Editing a minibinder against a Bacteroidales helix-turn-helix protein

A methionine sits on a helix of the target, a turn from a valine and close to several charged side chains. The target is a helix-turn-helix protein from Bacteroidales, possibly one domain of it, and the binder is a 93-residue helical miniprotein. Every structure and binding effect here is computed rather than measured.

Target sequence: MENLKESAELAAGKLDPKAEVVVICKMLKARRKDMGLNQKQFAELLGVKPEYISRIEAGKVDLQLSTLIRLSRGLKLQLVISPVEGV

Starting binder: SKKEEEIRELRQLMQIFYVLYVQFYSEKDKKKRKELRKEAIEYYNKARKAADKLGGDYSKQIKRALPSTDLQFRALKDEEEEEEEDDEEEEQQ

Co-folded model of the target and the binder:
């Protein structure tokens, strides 16, 4: 466990932020599905084109923070910024 | 204490899952991607089991983060389903 913790902490410091954005986009997709919305329905809710939702969910868009906030509100998600525990 | 160690282990398992899941999206080799997904699923299952054993008796930060971890797991499983369909098509040539 101790060696595994050290390896994960080292790897976390080397993670590609662009890959982390993709993770966020895929979380948005999964949440949309949880809510029973297809891409067209979600786009209509937000007043955007379905193609925009499709590009975001494919991980091809580097989201502006304001866009992420808007999408999160439409999906009933709360964004939280917290210090890492034990730091 | 033993409970504090269990909470620390839960946090570590969640971190390992997150790292593996992010690495999955950075990896282009199909064989390595499948291995990363398999490992991520294993660590998520370990984290979920550890969280269930604690019965919610863990930190506020874990309580807040765990639903996001669950959502990430569901997203990962959706990707697995889509890739299995693609692999079946490739095997049919």
């Amino acid at each position: 466990m101790e060696n595994l913790k050290e390896s994960a902490e080292l790897a976390a410091g080397k993670l590609d932020p662009k890959a982390e954005v993709v993770v966020i986009c895929k979380m948005l997709k999964a949440r949309r599905k949880d809510m029973g919305l297809n891409q067209k329905q979600f786009a209509e809710l937000l007043g955007v084109k379905p193609e925009y939702i499709s590009r975001i969910e494919a991980g091809k868009v580097d989201l502006q923070l304001s866009t992420l906030i808007r999408l999160s509100r439409g999906l009933k998600l709360q964004l939280v910024i917290s210090p890492v525990e034990g730091v | 204490s033993k409970k504090e160690e269990e909470i620390r282990e839960l946090r570590q398992l969640m971190q390992i899952f997150y790292v593996l899941y992010v690495q999955f999206y950075s990896e282009k080799d199909k064989k390595k991607r499948k291995e990363l997904r398999k490992e991520a699923i294993e660590y998520y299952n370990k984290a979920r089991k550890a969280a269930d054993k604690l019965g919610g008796d863990y930190s506020k930060q874990i309580k807040r983060a765990l639903p996001s971890t669950d959502l990430q797991f569901r997203a990962l499983k959706d990707e697995e389903e889509e890739e299995e369909e693609d692999d079946e098509e490739e095997e049919q040539q």

Each candidate is made from and compared with the reference, the best design so far, initially the starting binder. Residues belong to the binder unless marked as the target's.

Does R11K/Q61K/Q72I give better predicted affinity than the reference has?

Result: No, much poorer. K11 keeps the salt bridge to target E85, but K61 loses glutamine's hydrogen bonds to the backbone of target P83 and E85. I72 retains target M27 while releasing target V23. Either loss could contribute.

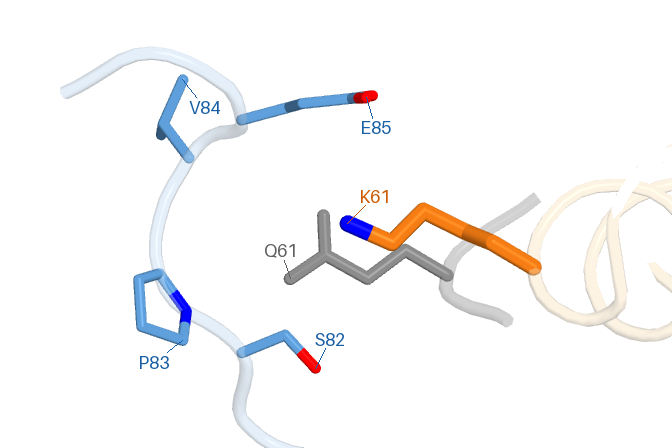
Q61K beside target P83 and E85, with the old side chain gray, the new one orange and target residues blue. Here and below, any dashes link polar atoms that lie close in one sampled model; the discussion ignores those that don't recur across predictions.

Is L13R/V22A/A75G expected to enhance or reduce affinity?

Result: It is expected to reduce it greatly, and the complex cannot be modelled reliably. In the reference, V22 nestles among target L15, A19, E20 and V23, and A75 meets target K26. Shrinking both plausibly removes packing, and glycine may loosen helix 3.

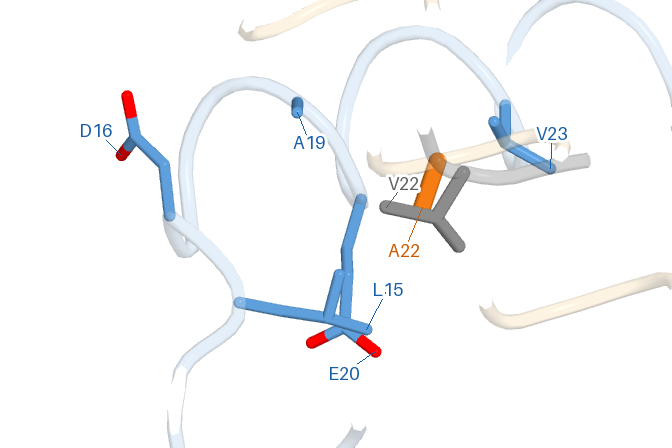
V22A among target L15, A19, E20 and V23.

True or false: with E9G/L71F/R74N, predicted binding falls below the reference's.

Result: True, far below. L71 lies against target M27, A30 and R31, whereas the bulkier F71 exchanges target A30 for target L77, and the binder shifts. N74 loses the salt bridge to target D34, and G9 leaves target M1.

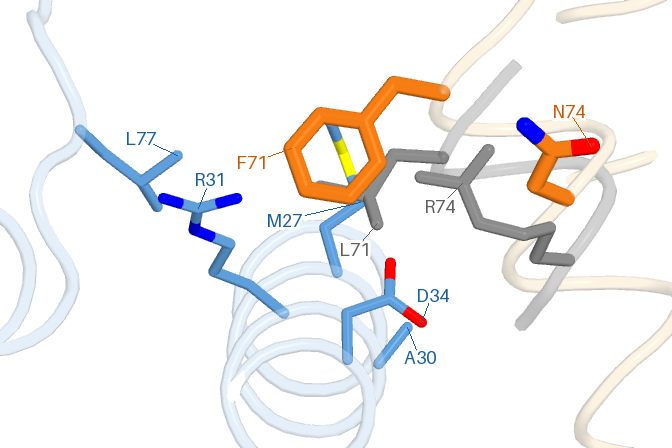
L71F/R74N near target M27, A30, R31, D34 and L77.

After V22W/Y43F/A75W, how well is the binder predicted to bind?

Result: Much less well than before, with no dependable placement. Tryptophan may be too large where V22 and A75 meet the target helix, though the edit at Y43, beside target L4, cannot be judged separately.

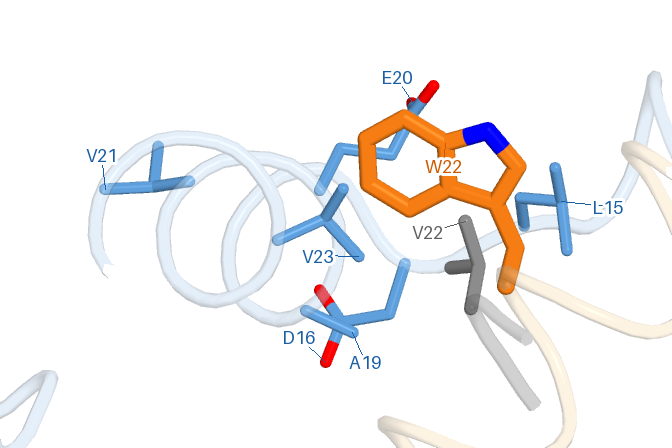
V22W overlaid on the reference pose, near target L15, A19, E20 and V23.

Does Y18R/Y25L/E82D improve predicted affinity?

Result: No, it is far poorer. Y18 covers target L15 and hydrogen-bonds to target E20; arginine offers a salt bridge there but gives up the nonpolar contact. L25 keeps tyrosine's partners, while the shorter D82 no longer pairs with target K29.

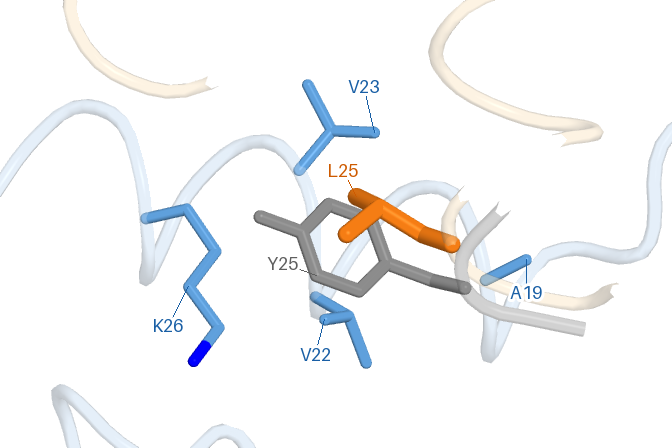
Y25L facing target V22, V23 and K26.

Is Y25D/Q61H/A75E expected to be affinity-enhancing or affinity-reducing?

Result: Expected to be strongly reducing. No trustworthy pose emerges. Y25 normally spans target V22, V23 and K26, a largely nonpolar surface that probably suits aspartate poorly. Glutamate may also crowd the space A75 occupies.

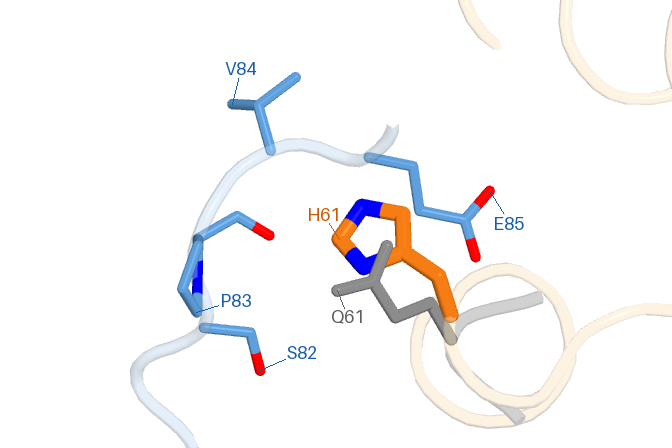
Q61H overlaid on the reference pose, beside target P83 and E85.

True or false: Y43W/I62F/R74K weakens modelled binding.

Result: False; it is about equal, and the reference stays. K74 preserves the positive charge opposite target D34 and also meets target A30. W43 keeps target L4 and adds target M1, while position 62 stays off the interface.

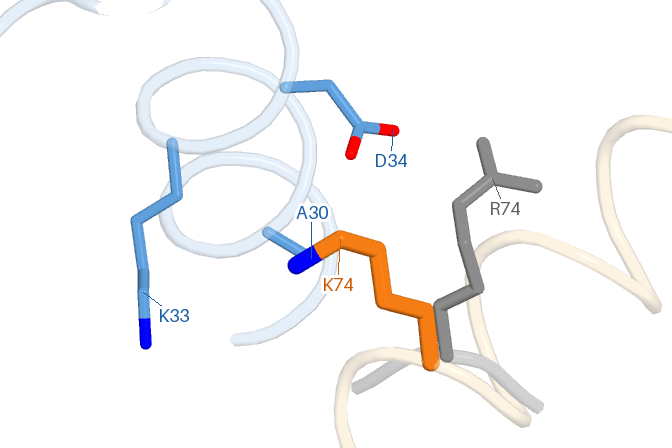
R74K near target A30, K33 and D34.

After Y18W/Q61E/R64I, how well is the binder expected to bind?

Result: Less well than before. W18 reaches target V23 but loses target L15 and the hydrogen bond to target E20. E61 lacks glutamine's amide donor and loses the bonds to the target backbone. I64 maintains contact with target V80.

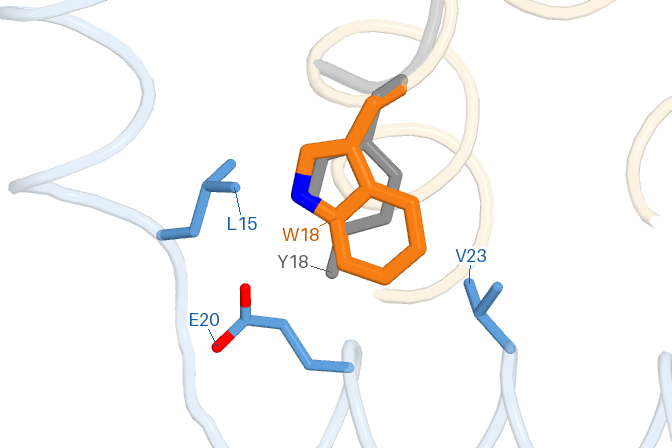
Y18W among target L15, E20 and V23.

Does Y21F/Q23M/S68I bring better computed affinity?

Result: No, poorer. F21 still meets target V23, and M23 and I68 only graze the target, as their predecessors do. These contacts explain little, although elsewhere R64 loses target V80 and Q72 loses target V23.

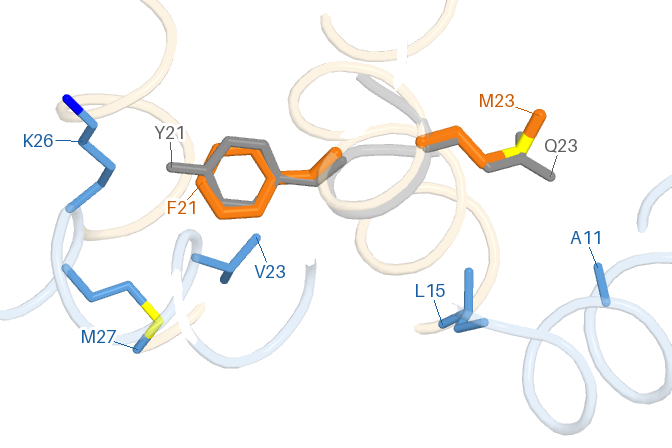
Y21F/Q23M with target A11, L15, V23 and M27.

Is S68I/Q72F/E79Q expected to raise or lower affinity?

Result: Expected to do neither, so it is not kept. I68 and F72 both rest against target M27, and F72 adds target I24. Q79 forfeits the salt bridge to target K26, perhaps offsetting the added hydrophobic contact.

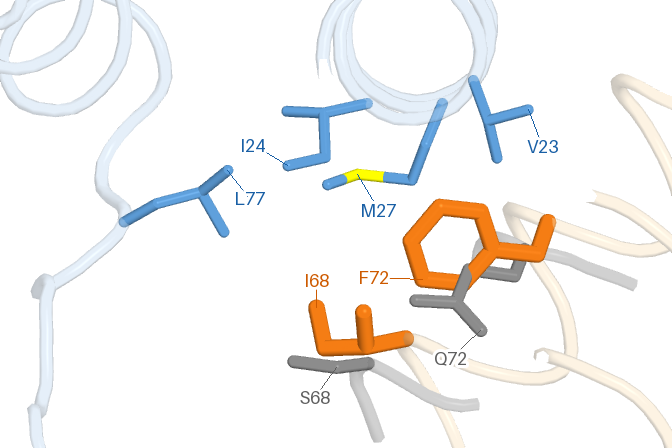
S68I/Q72F near target V23, I24 and M27.

True or false: with R11A/R74Y/E79A, the binder is predicted to bind less well than the reference.

Result: True, by a wide margin. The edits remove salt bridges to target E85, D34 and K26, respectively, and supply almost no contact in return. Their combined loss is a likely cause.

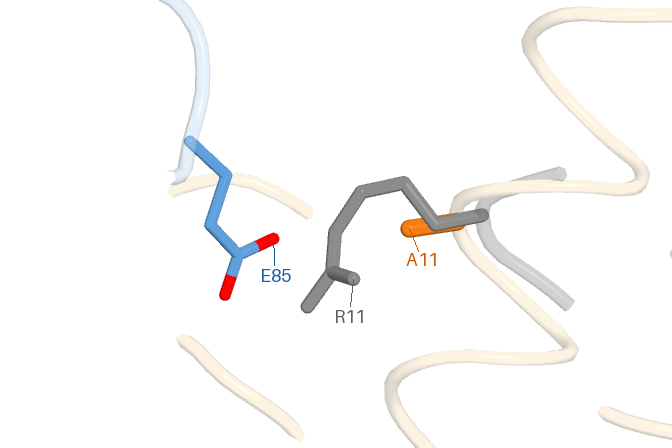
R11A opposite target E85.

After Q61R/R74Y/D78Q, how does predicted binding compare?

Result: About as good as before, leaving the reference unchanged. R61 still hydrogen-bonds to the backbone of target P83. Positions 74 and 78 lose their bridges to target D34 and K33, but E82 picks up that lysine, which may compensate.

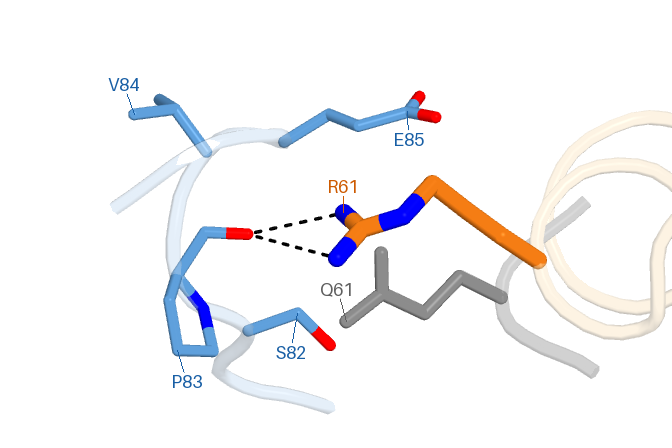
Q61R beside target P83 and E85.

Does Q23K/Y43N/E80N give better predicted affinity than the reference has?

Result: Yes, better, and this candidate becomes the reference. Q23 only brushes target A11 and L15, whereas K23 settles against that leucine, plausibly using its long aliphatic stem. N43 gives up target L4, and position 80 has no lasting contact. No single edit can be credited.

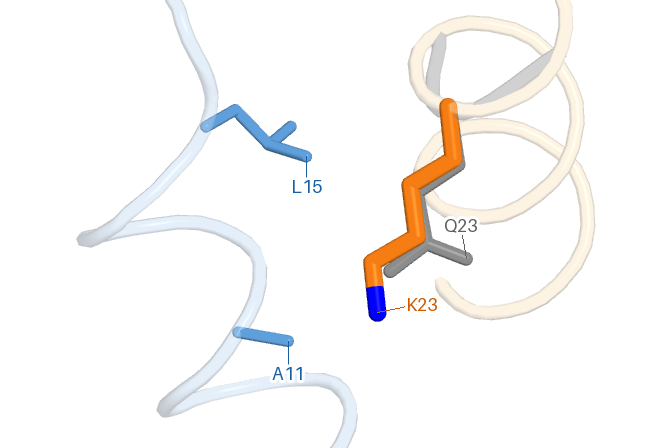
Q23K beside target A11 and L15.

Is Y18L/S26M/A75V expected to enhance or reduce affinity?

Result: Expected to reduce it sharply, with the binder's placement uncertain. Leucine cannot reproduce Y18's hydrogen bond to target E20, and branched valine may fit poorly against target K26. M26 adds bulk where serine skims target D16 and A19.

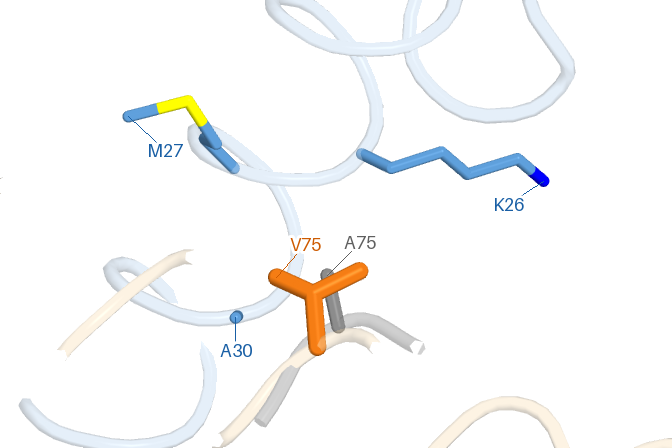
A75V near target K26, M27 and A30.

True or false: with Q15V/Y18H/A75W, modelled binding no longer matches the reference's.

Result: True, it is much weaker, and no reliable arrangement is found. In the reference, Q15 touches target A8 and E9. Disturbing that contact, shrinking the ring at 18 or crowding position 75 could each be responsible.

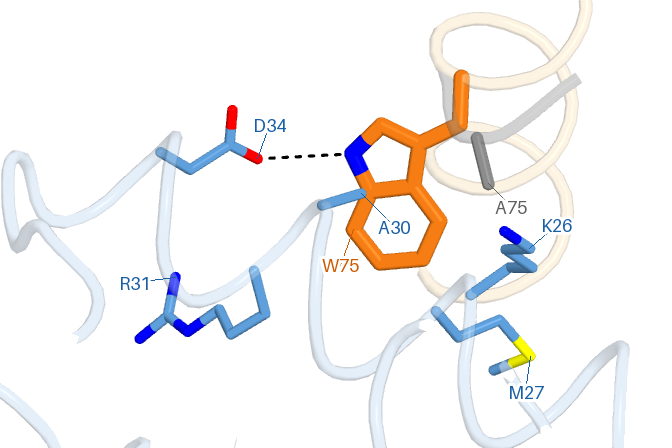
A75W near target K26, M27, A30 and R31.

After L13R/V19A/E39F, how well is the binder expected to bind?

Result: Better than before, making this the new reference. Previously unengaged positions join the interface: R13 forms a salt bridge with target E2 and touches target L4, while F39 lies across target E2, E6 and L10. Binder A19 keeps target A11 and L15 but releases target A12. Its smaller size may let the helices approach, since I16 gains target S7 and A11 and L20 gains target L10. The edits' separate contributions are unknown.

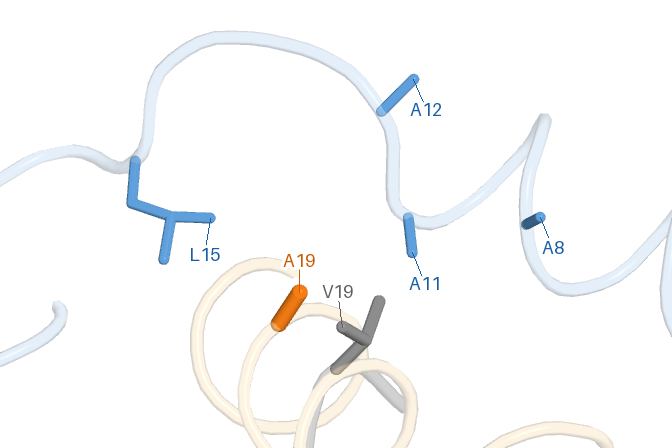
V19A among target A8, A11, A12 and L15.

Does Q12L/E35K/E79D improve computed affinity?

Result: No, it is about equal, and the edits are not kept. K35 turns a like-charge encounter with target E6 into a salt bridge, L12 keeps target L4, and D79 still pairs with target K26. D78 loses its bridge to target K33, possibly cancelling any gain.

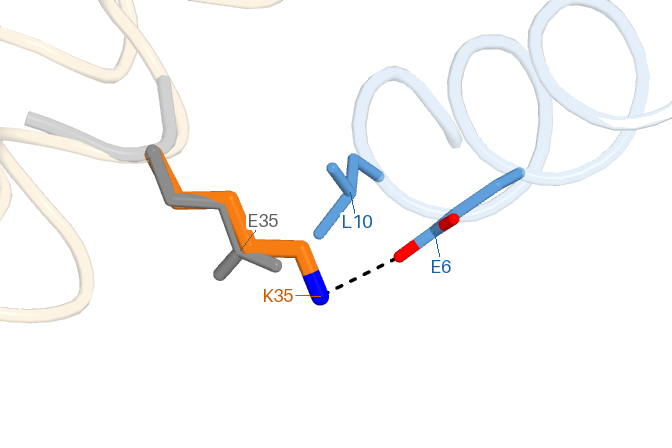
E35K beside target E6 and L10.

Is Q61K/A75G/E79D expected to be affinity-enhancing or affinity-reducing?

Result: Expected to be reducing. The binder shifts, K61 leaves target E85, and both G75 and D79 lose target K26. R11's bridge to target E85 also breaks. Since D79 holds its partner in the previous candidate, the other edits seem likelier causes.

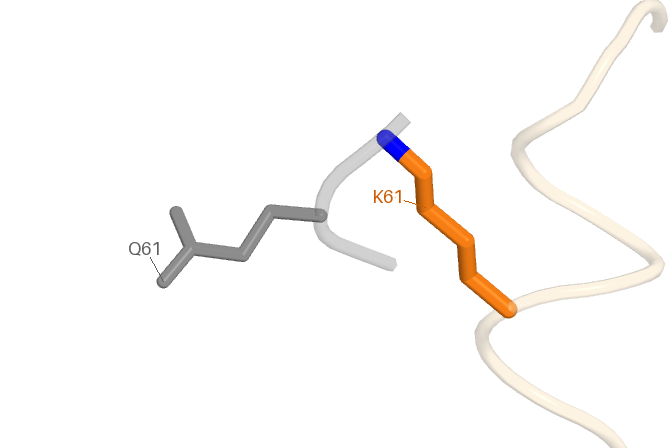
Q61K with the reference binder overlaid on the new pose, and no target residue near enough to draw.

The best design overall carries L13R/V19A/Q23K/E39F/Y43N/E80N. It has a confidently modelled interface and is predicted to bind better than the start.

Final binder: SKKEEEIRELRQRMQIFYALYVKFYSEKDKKKRKELRKFAIENYNKARKAADKLGGDYSKQIKRALPSTDLQFRALKDENEEEEEDDEEEEQQ

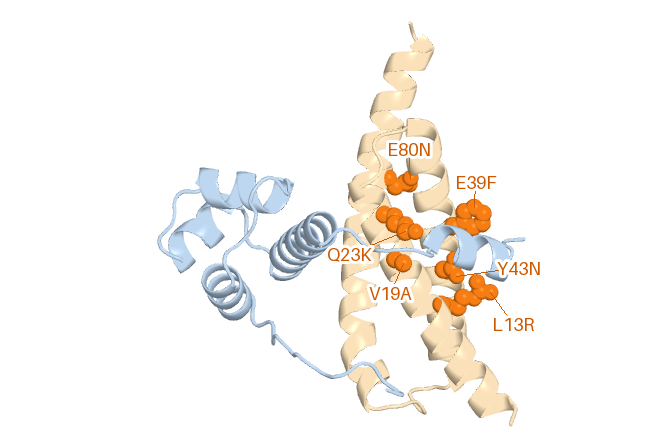
The final complex, with the target pale blue, the binder pale orange and side chains that differ from the start as orange spheres.

The predictions favor a largely nonpolar core against target L15 and V23: tyrosine at 18, whose hydroxyl can reach target E20, compact valine at 22 and an aromatic ring at 25. Along target K26, M27 and A30, they favor leucine at 71 and alanine at 75. Because edits come in groups, these preferences are inferences.

They also favor engaging the target's N-terminal region, with arginine at 13 for target E2, phenylalanine at 39 over target L10 and a small residue at 19. In the final model, K23 hydrogen-bonds to the backbone of target L10, A11 and A12, and N43 to target E2 and S7. At the rim, positive side chains at 11 and 74 and negative ones at 78 and 79 complement the target, though some of these bridges appear replaceable. Glutamine or arginine suits position 61.

The predictions argue against resizing V22 or A75, replacing Y18 or Y25, putting lysine at 61, or stripping several salt bridges without adding contact in return.